The target was a DUF1851 domain-containing protein from Pseudomonadota.

Target sequence: MSTVDEINQSWGWVGLTAVEVLGENDFGNLIIRDEDGRYWRLCPQELRCEPVAGDQDEFDKLSYNQQFLHGWYMTELVTLAREKLGPLASGRKYCMTVPGVLGGEYGEDNLATAPLLDLIRFSGEGAQQFLGLD

Starting sequence of the 68-residue minibinder: MKTNLEKGLDWFREVMDDFNKGYREDLKKVKKEFGEDNEEVIKEFKKESKKEKVELQRKIFKKIFSQQ

This is the structural model for those sequences.
Amino acid sequence: MSTVDEINQSWGWVGLTAVEVLGENDFGNLIIRDEDGRYWRLCPQELRCEPVAGDQDEFDKLSYNQQFLHGWYMTELVTLAREKLGPLASGRKYCMTVPGVLGGEYGEDNLATAPLLDLIRFSGEGAQQFLGLD
Amino acid sequence: MKTNLEKGLDWFREVMDDFNKGYREDLKKVKKEFGEDNEEVIKEFKKESKKEKVELQRKIFKKIFSQQ
């Protein structure tokens, strides 16, 4: 199953119809372009997938924004994860054992690795359940 | 044959389905006892149920991802 197929299966309920993954960070965050030309960020550690730009021009400006880039690269947490868990094997990403919205802390005692496809699926299922009692 | 992670997802779904079913049954009881228009009691019940569901999700995530 492709990454795009997994995104659509696991996160389509937010109104996303993914056509392309444009970027990945080491925590499995994804920049996704949808069929309407909108840009989304999937954020597994926060069980969130939200629009970040309405078109390519907005996304291009966002991609040069230093605050966005700092939040995207997550350098401090990636450095800590690499020291504790070692480098990532192919197809795996760092993850938070307990996502932040579920009470998980950003720090060395809440880090693991997982296959990217499983991280996409668990985060989508978890997010849907987290919102589901409204 | 399912992987350990696929089994973990099936388990998550089963636990959530059971919780959600119990929630719907209990909500019906609350509405019957206190009235369907008693917004404050219903809101408080949903708030407490949300706390229980989040704690259940937290325990499952911790179990599944701590075995990686």

All structures and binding outcomes described here were predicted by computation, and none was measured.

## Mutant K50Q

The predicted affinity of the K50Q mutant came out about even with that of the starting sequence. Lys50, in the binder's second helix, had rested against target Phe130 and Leu133 and hydrogen-bonded to the Phe130 backbone. Glutamine gave up the packing but bonded to the backbone of both residues, apparently a fair exchange. Lys50 was retained.

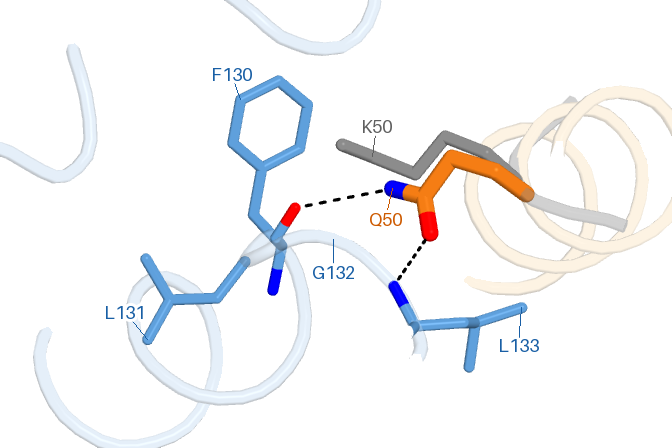
The K50Q replacement, with the old side chain in gray, the new one in orange, and target residues Phe130 to Leu133 in blue. In every panel, a dashed line is a polar contact in that particular model; the discussion ignores those that don't recur across predictions.

## Mutant Q57L

The Q57L mutant showed improved predicted binding. In the binder's second helix, Gln57 had contacted target Leu102 and Gln129 and hydrogen-bonded to the backbone of Gly126. Leucine lost that bond, kept the other contacts and also reached target Phe130. Nonpolar surface beside Leu102 and Phe130 was probably worth more than an amide, which is costly to remove from water. This mutant became the parent sequence, the design on which further replacements were made.

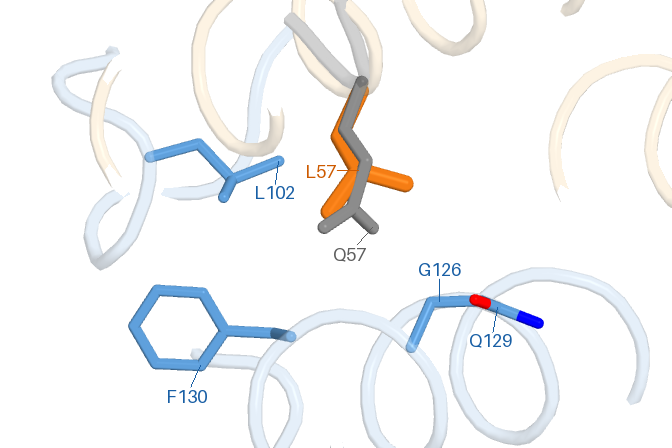
Q57L with target Leu102, Gly126, Gln129 and Phe130.

## Mutant F12R

Next to the parent sequence, the F12R mutant was predicted to bind far worse. Phe12, in the binder's first helix, had lain across target Phe122, Glu125 and Gly126. Arginine contacted Phe122 and Gln129 and formed hydrogen bonds, but binder Leu5 and Leu9 lost contacts, and binder Phe65 exchanged target Leu119 for Cys95. The new bonds seemingly could not compensate for the loss of a flat ring against the target helix. Phe12 was kept.

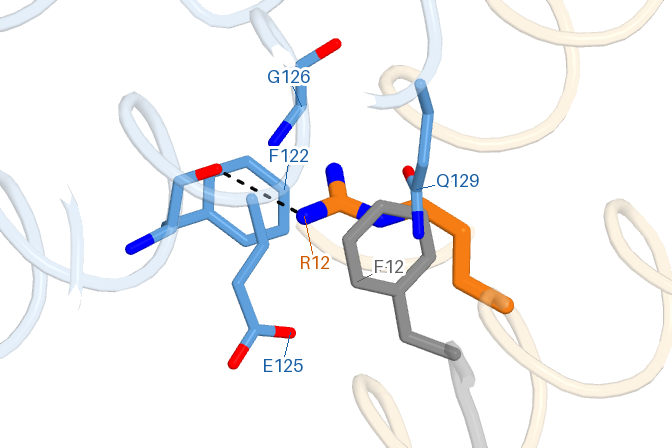
F12R with target Phe122, Glu125, Gly126 and Gln129.

## Mutant F61Y

With F61Y, predicted affinity went down. Phe61, in the binder's second helix, had nestled among target Leu47, Pro99, Leu102, Phe122 and Gly126. Tyrosine hydrogen-bonded to the Phe122 backbone but no longer packed against Leu47 or Phe122, suggesting that this nonpolar pocket accepted a hydroxyl only at the expense of fit. The replacement was dropped.

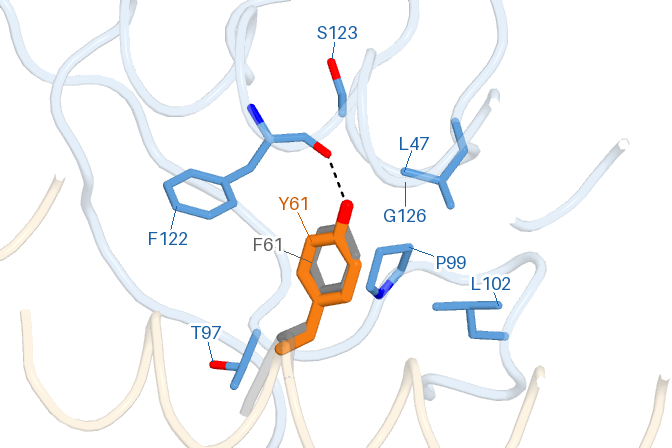
F61Y among target residues including Leu47, Pro99, Leu102 and Phe122.

## Mutant F12Y

The computed affinity of the F12Y mutant fell far behind that of the parent sequence. Like the binder's original phenylalanine, tyrosine touched target Phe122 and Glu125. It added a hydrogen bond to the Glu125 backbone but lost contact with Gly126. The hydroxyl may have displaced the ring from the close approach that glycine allows, although so modest a change in contacts did not fully explain so large a loss. Phe12 again stayed.

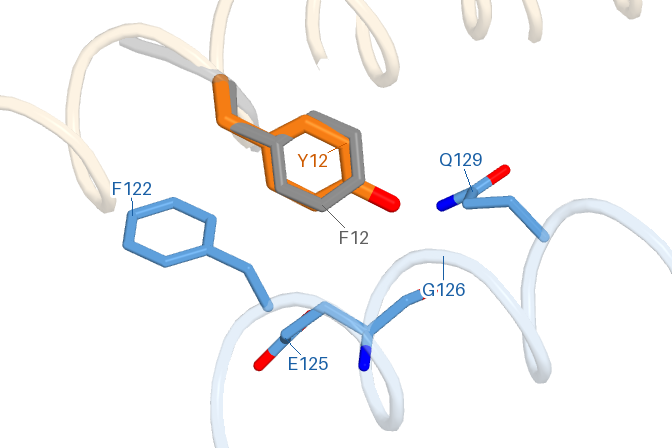
F12Y with target Phe122, Glu125, Gly126 and Gln129.

## Mutant F61D

The F61D mutant showed greatly reduced predicted binding and was discarded. No reliable arrangement of the complex emerged, so aspartate could not be assigned contacts. Presumably a short, charged side chain could neither fill the space between target Leu47, Pro99, Leu102 and Phe122 nor tolerate burial there.

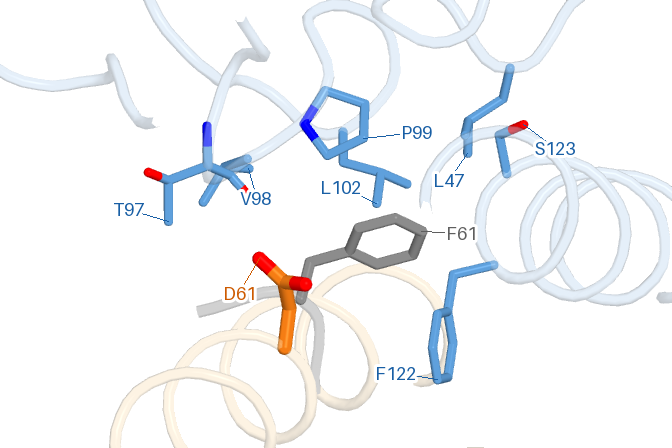
F61D superimposed on the parent's pose, with target Leu47, Pro99, Leu102 and Phe122.

## Mutant L57M

Compared with the parent sequence, the L57M mutant was expected to bind about equally well. Methionine preserved the contacts of binder Leu57 with target Leu102, Gln129 and Phe130 and also touched Gly126. The site appeared to accept either nonpolar side chain, with no clear reward for the longer reach. Leu57 remained.

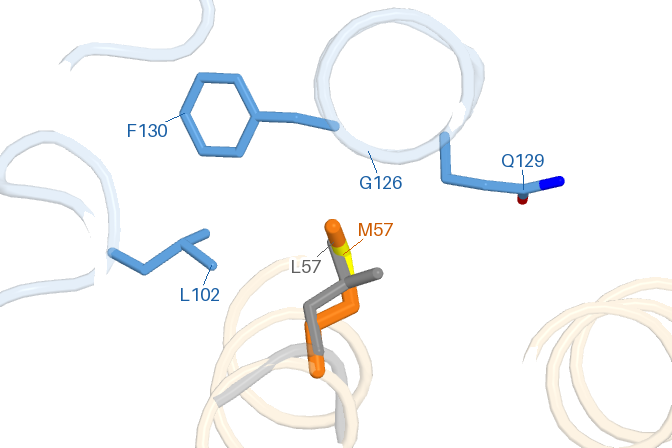
L57M with target Leu102, Gly126, Gln129 and Phe130.

## Mutant G8W

With G8W, predicted affinity went up. Gly8, in the binder's first helix, had only grazed target Phe122, whereas tryptophan packed against it. Covering this aromatic residue probably helped, and replacing glycine may also have steadied the helix. The gain came even though binder Leu5 lost contact with target Asp118 and binder Arg13 came near the similarly charged target Arg121. G8W joined Q57L in the parent sequence.

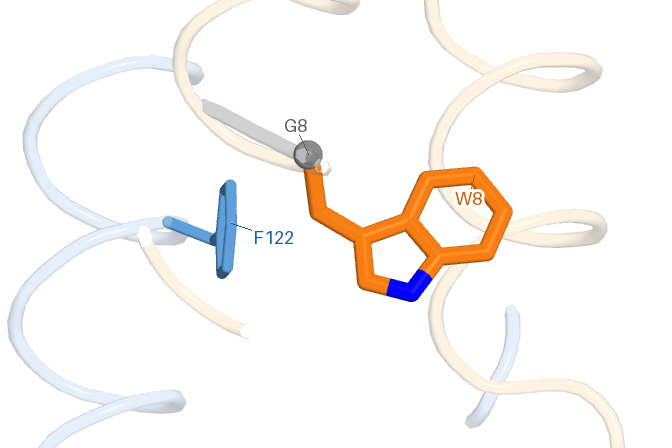
G8W beside target Phe122.

## Mutant Q68N

The modelled affinity of the Q68N mutant was roughly level with that of the parent sequence. Neither glutamine nor asparagine made a lasting contact with the target from this loop position at the binder's C-terminus, which likely explained the indifference. The replacement was not adopted.

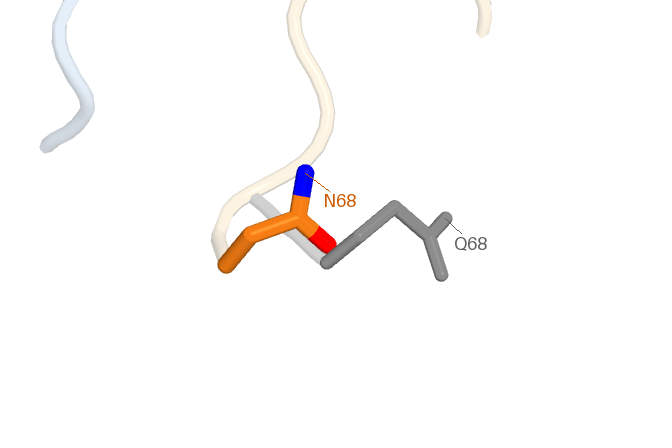
Q68N, with no target residue near enough to be drawn.

## Mutant R58K

The R58K mutant showed essentially unchanged predicted binding. Arg58, in the binder's second helix, had leaned on target Val98 and Leu102 and hydrogen-bonded to the backbone of Leu102 and Gly103. Lysine kept the packing without the bonds, implying that they added little, perhaps because water could satisfy the same backbone groups. Arg58 was retained.

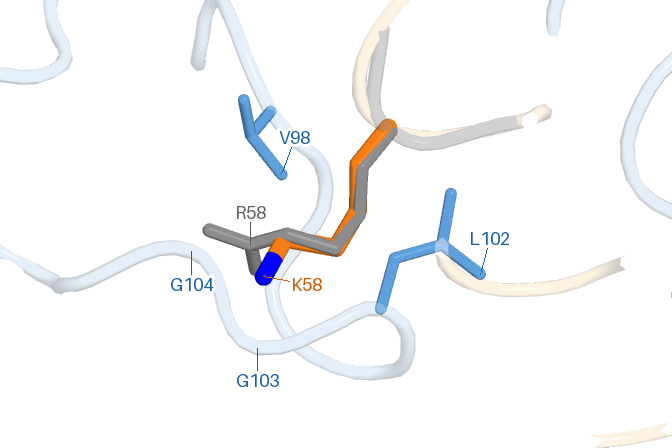
R58K with target Val98, Leu102, Gly103 and Gly104.

## Mutant L57K

Relative to the parent sequence, the L57K mutant was predicted to bind much more weakly. Binder Leu57 had sat against target Leu102, Gln129 and Phe130, but the lysine mutant could not be placed on the target with confidence. Since methionine had been tolerated, charge in these largely nonpolar surroundings was a likelier cause than length. Leucine stayed.

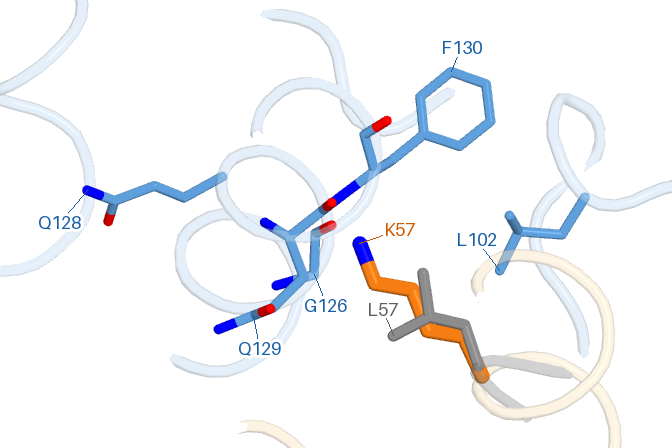
L57K superimposed on the parent's pose, with target Leu102, Gly126, Gln129 and Phe130.

## Mutant F61V

With F61V, computed affinity dropped steeply, and the binding geometry became uncertain. Valine is nonpolar, but it was probably too small to span the pocket from target Leu47 to Phe122 as binder Phe61 had. Its branched β-carbon also suits helices poorly. Hydrophobicity alone seemed insufficient here, and Phe61 was kept.

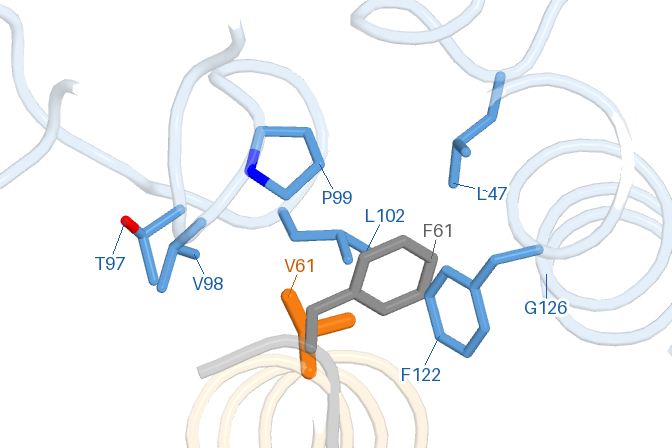
F61V with target residues including Leu47, Pro99, Leu102 and Phe122.

## Mutant I64F

Set against the parent sequence, the I64F mutant came out about even in predicted affinity. Ile64, in the binder's second helix, had touched target Phe122, and phenylalanine reached Asp118 as well. In the binder's first helix, Leu5 and Phe12 picked up contacts, but Leu5 and Trp8 both lost target Phe122. The larger ring appeared to redistribute packing without improving it, and it was not carried forward.

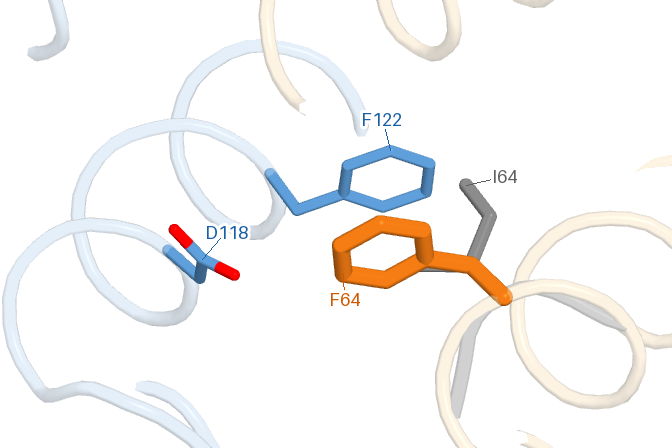
I64F with target Asp118 and Phe122.

## Mutant K53V

The K53V mutant showed reduced predicted binding. Lys53, in the binder's second helix, had lain along target Gln129 and Leu133, hydrogen-bonding to both the side chain and the backbone of Gln129. Valine kept only the Leu133 contact. A short side chain with no donor group could not replace the interactions with Gln129, which plausibly accounted for the decline. Lys53 remained.

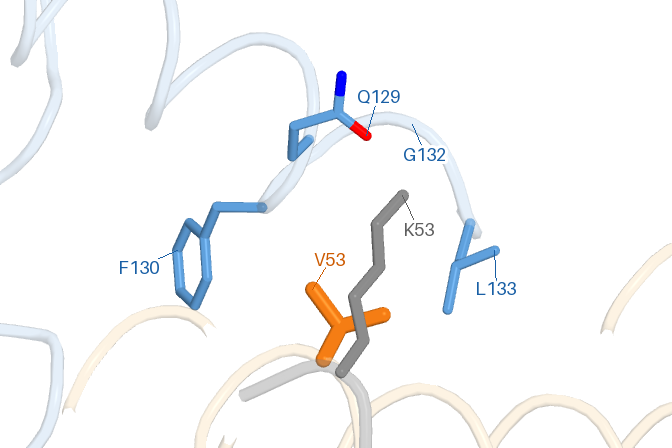
K53V with target Gln129, Phe130, Gly132 and Leu133.

## Mutant K46H

Next to the parent sequence, the K46H mutant was modelled as binding about equally well. Lys46, in the binder's second helix, had merely brushed target Leu133 and Asp134, and histidine made no persistent contact. Binder Lys50 lost its hold on target Phe130, while binder Phe12 gained contact with target Gly126. This edge of the interface seemed to contribute little, and Lys46 was left in place.

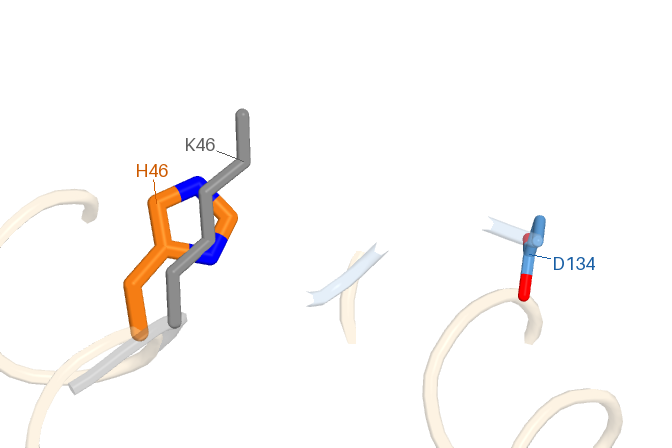
K46H near target Asp134.

## Mutant L5W

With L5W, predicted affinity rose. In the parent sequence, Leu5 of the binder's first helix had contacted only target Phe122. Tryptophan kept that contact and extended over Ala114, Pro115 and Asp118, so the broad indole ring probably helped by covering surface that leucine had left open. Elsewhere, binder Phe12 and Phe65 gained contacts with target Gly126 and Cys95, respectively, and binder Arg13 no longer lay close to target Arg121. Binder Leu9 lost its contacts with target Arg121 and Glu125. The replacement was kept.

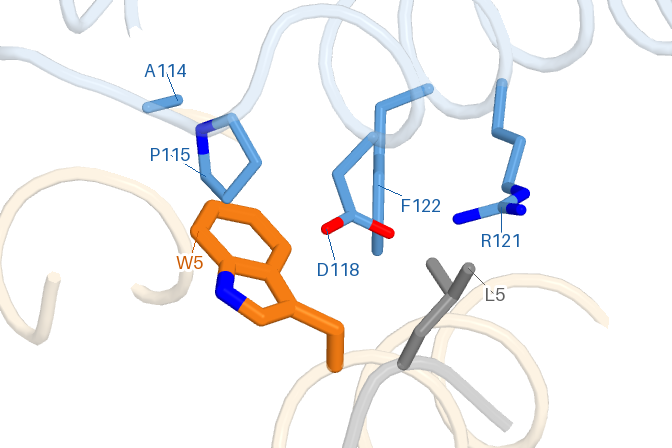
L5W with target Ala114, Pro115, Asp118, Arg121 and Phe122.

## The final design and the target's preferences

The best design combined L5W, G8W and Q57L. It was predicted to bind far better than the starting sequence, and its interface was modelled with confidence.

Final sequence: MKTNWEKWLDWFREVMDDFNKGYREDLKKVKKEFGEDNEEVIKEFKKESKKEKVELLRKIFKKIFSQQ

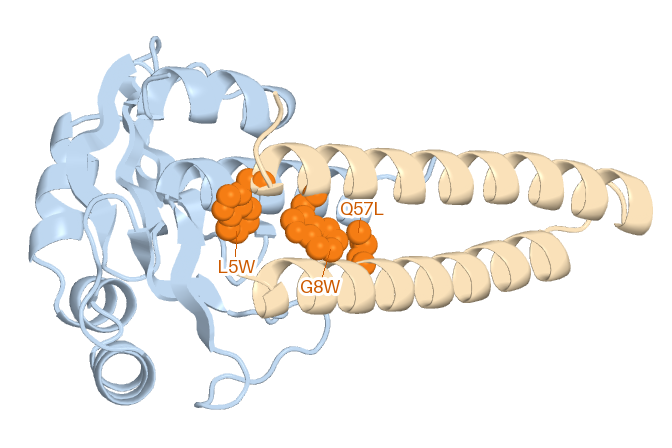
The final complex, with the target in pale blue, the binder in pale orange, and the side chains introduced by L5W, G8W and Q57L as orange spheres.

The predictions favored a binder whose two helices laid well-fitted nonpolar side chains over the target's helical surface from Asp118 to Phe130 and the neighboring loop at Pro99 and Leu102. Binder Phe12 and Phe61 appeared to anchor the interface, since phenylalanine outperformed every alternative tried at either position. Binder position 57 favored leucine or methionine, and tryptophan helped at positions 5 and 8, around target Phe122. Among the polar residues tested, binder Lys53 seemed to matter most, with the length and donor group to engage target Gln129.

The predictions argued against charged side chains at binder positions 12, 57 and 61, a hydroxyl on either anchoring ring, and valine at 53 or 61. The replacements tried at 46, 50, 58, 64 and 68 made little difference. Overall, the predictions favored extending nonpolar contact around intact aromatic anchors, and new hydrogen bonds brought no gain where they came at the cost of packing.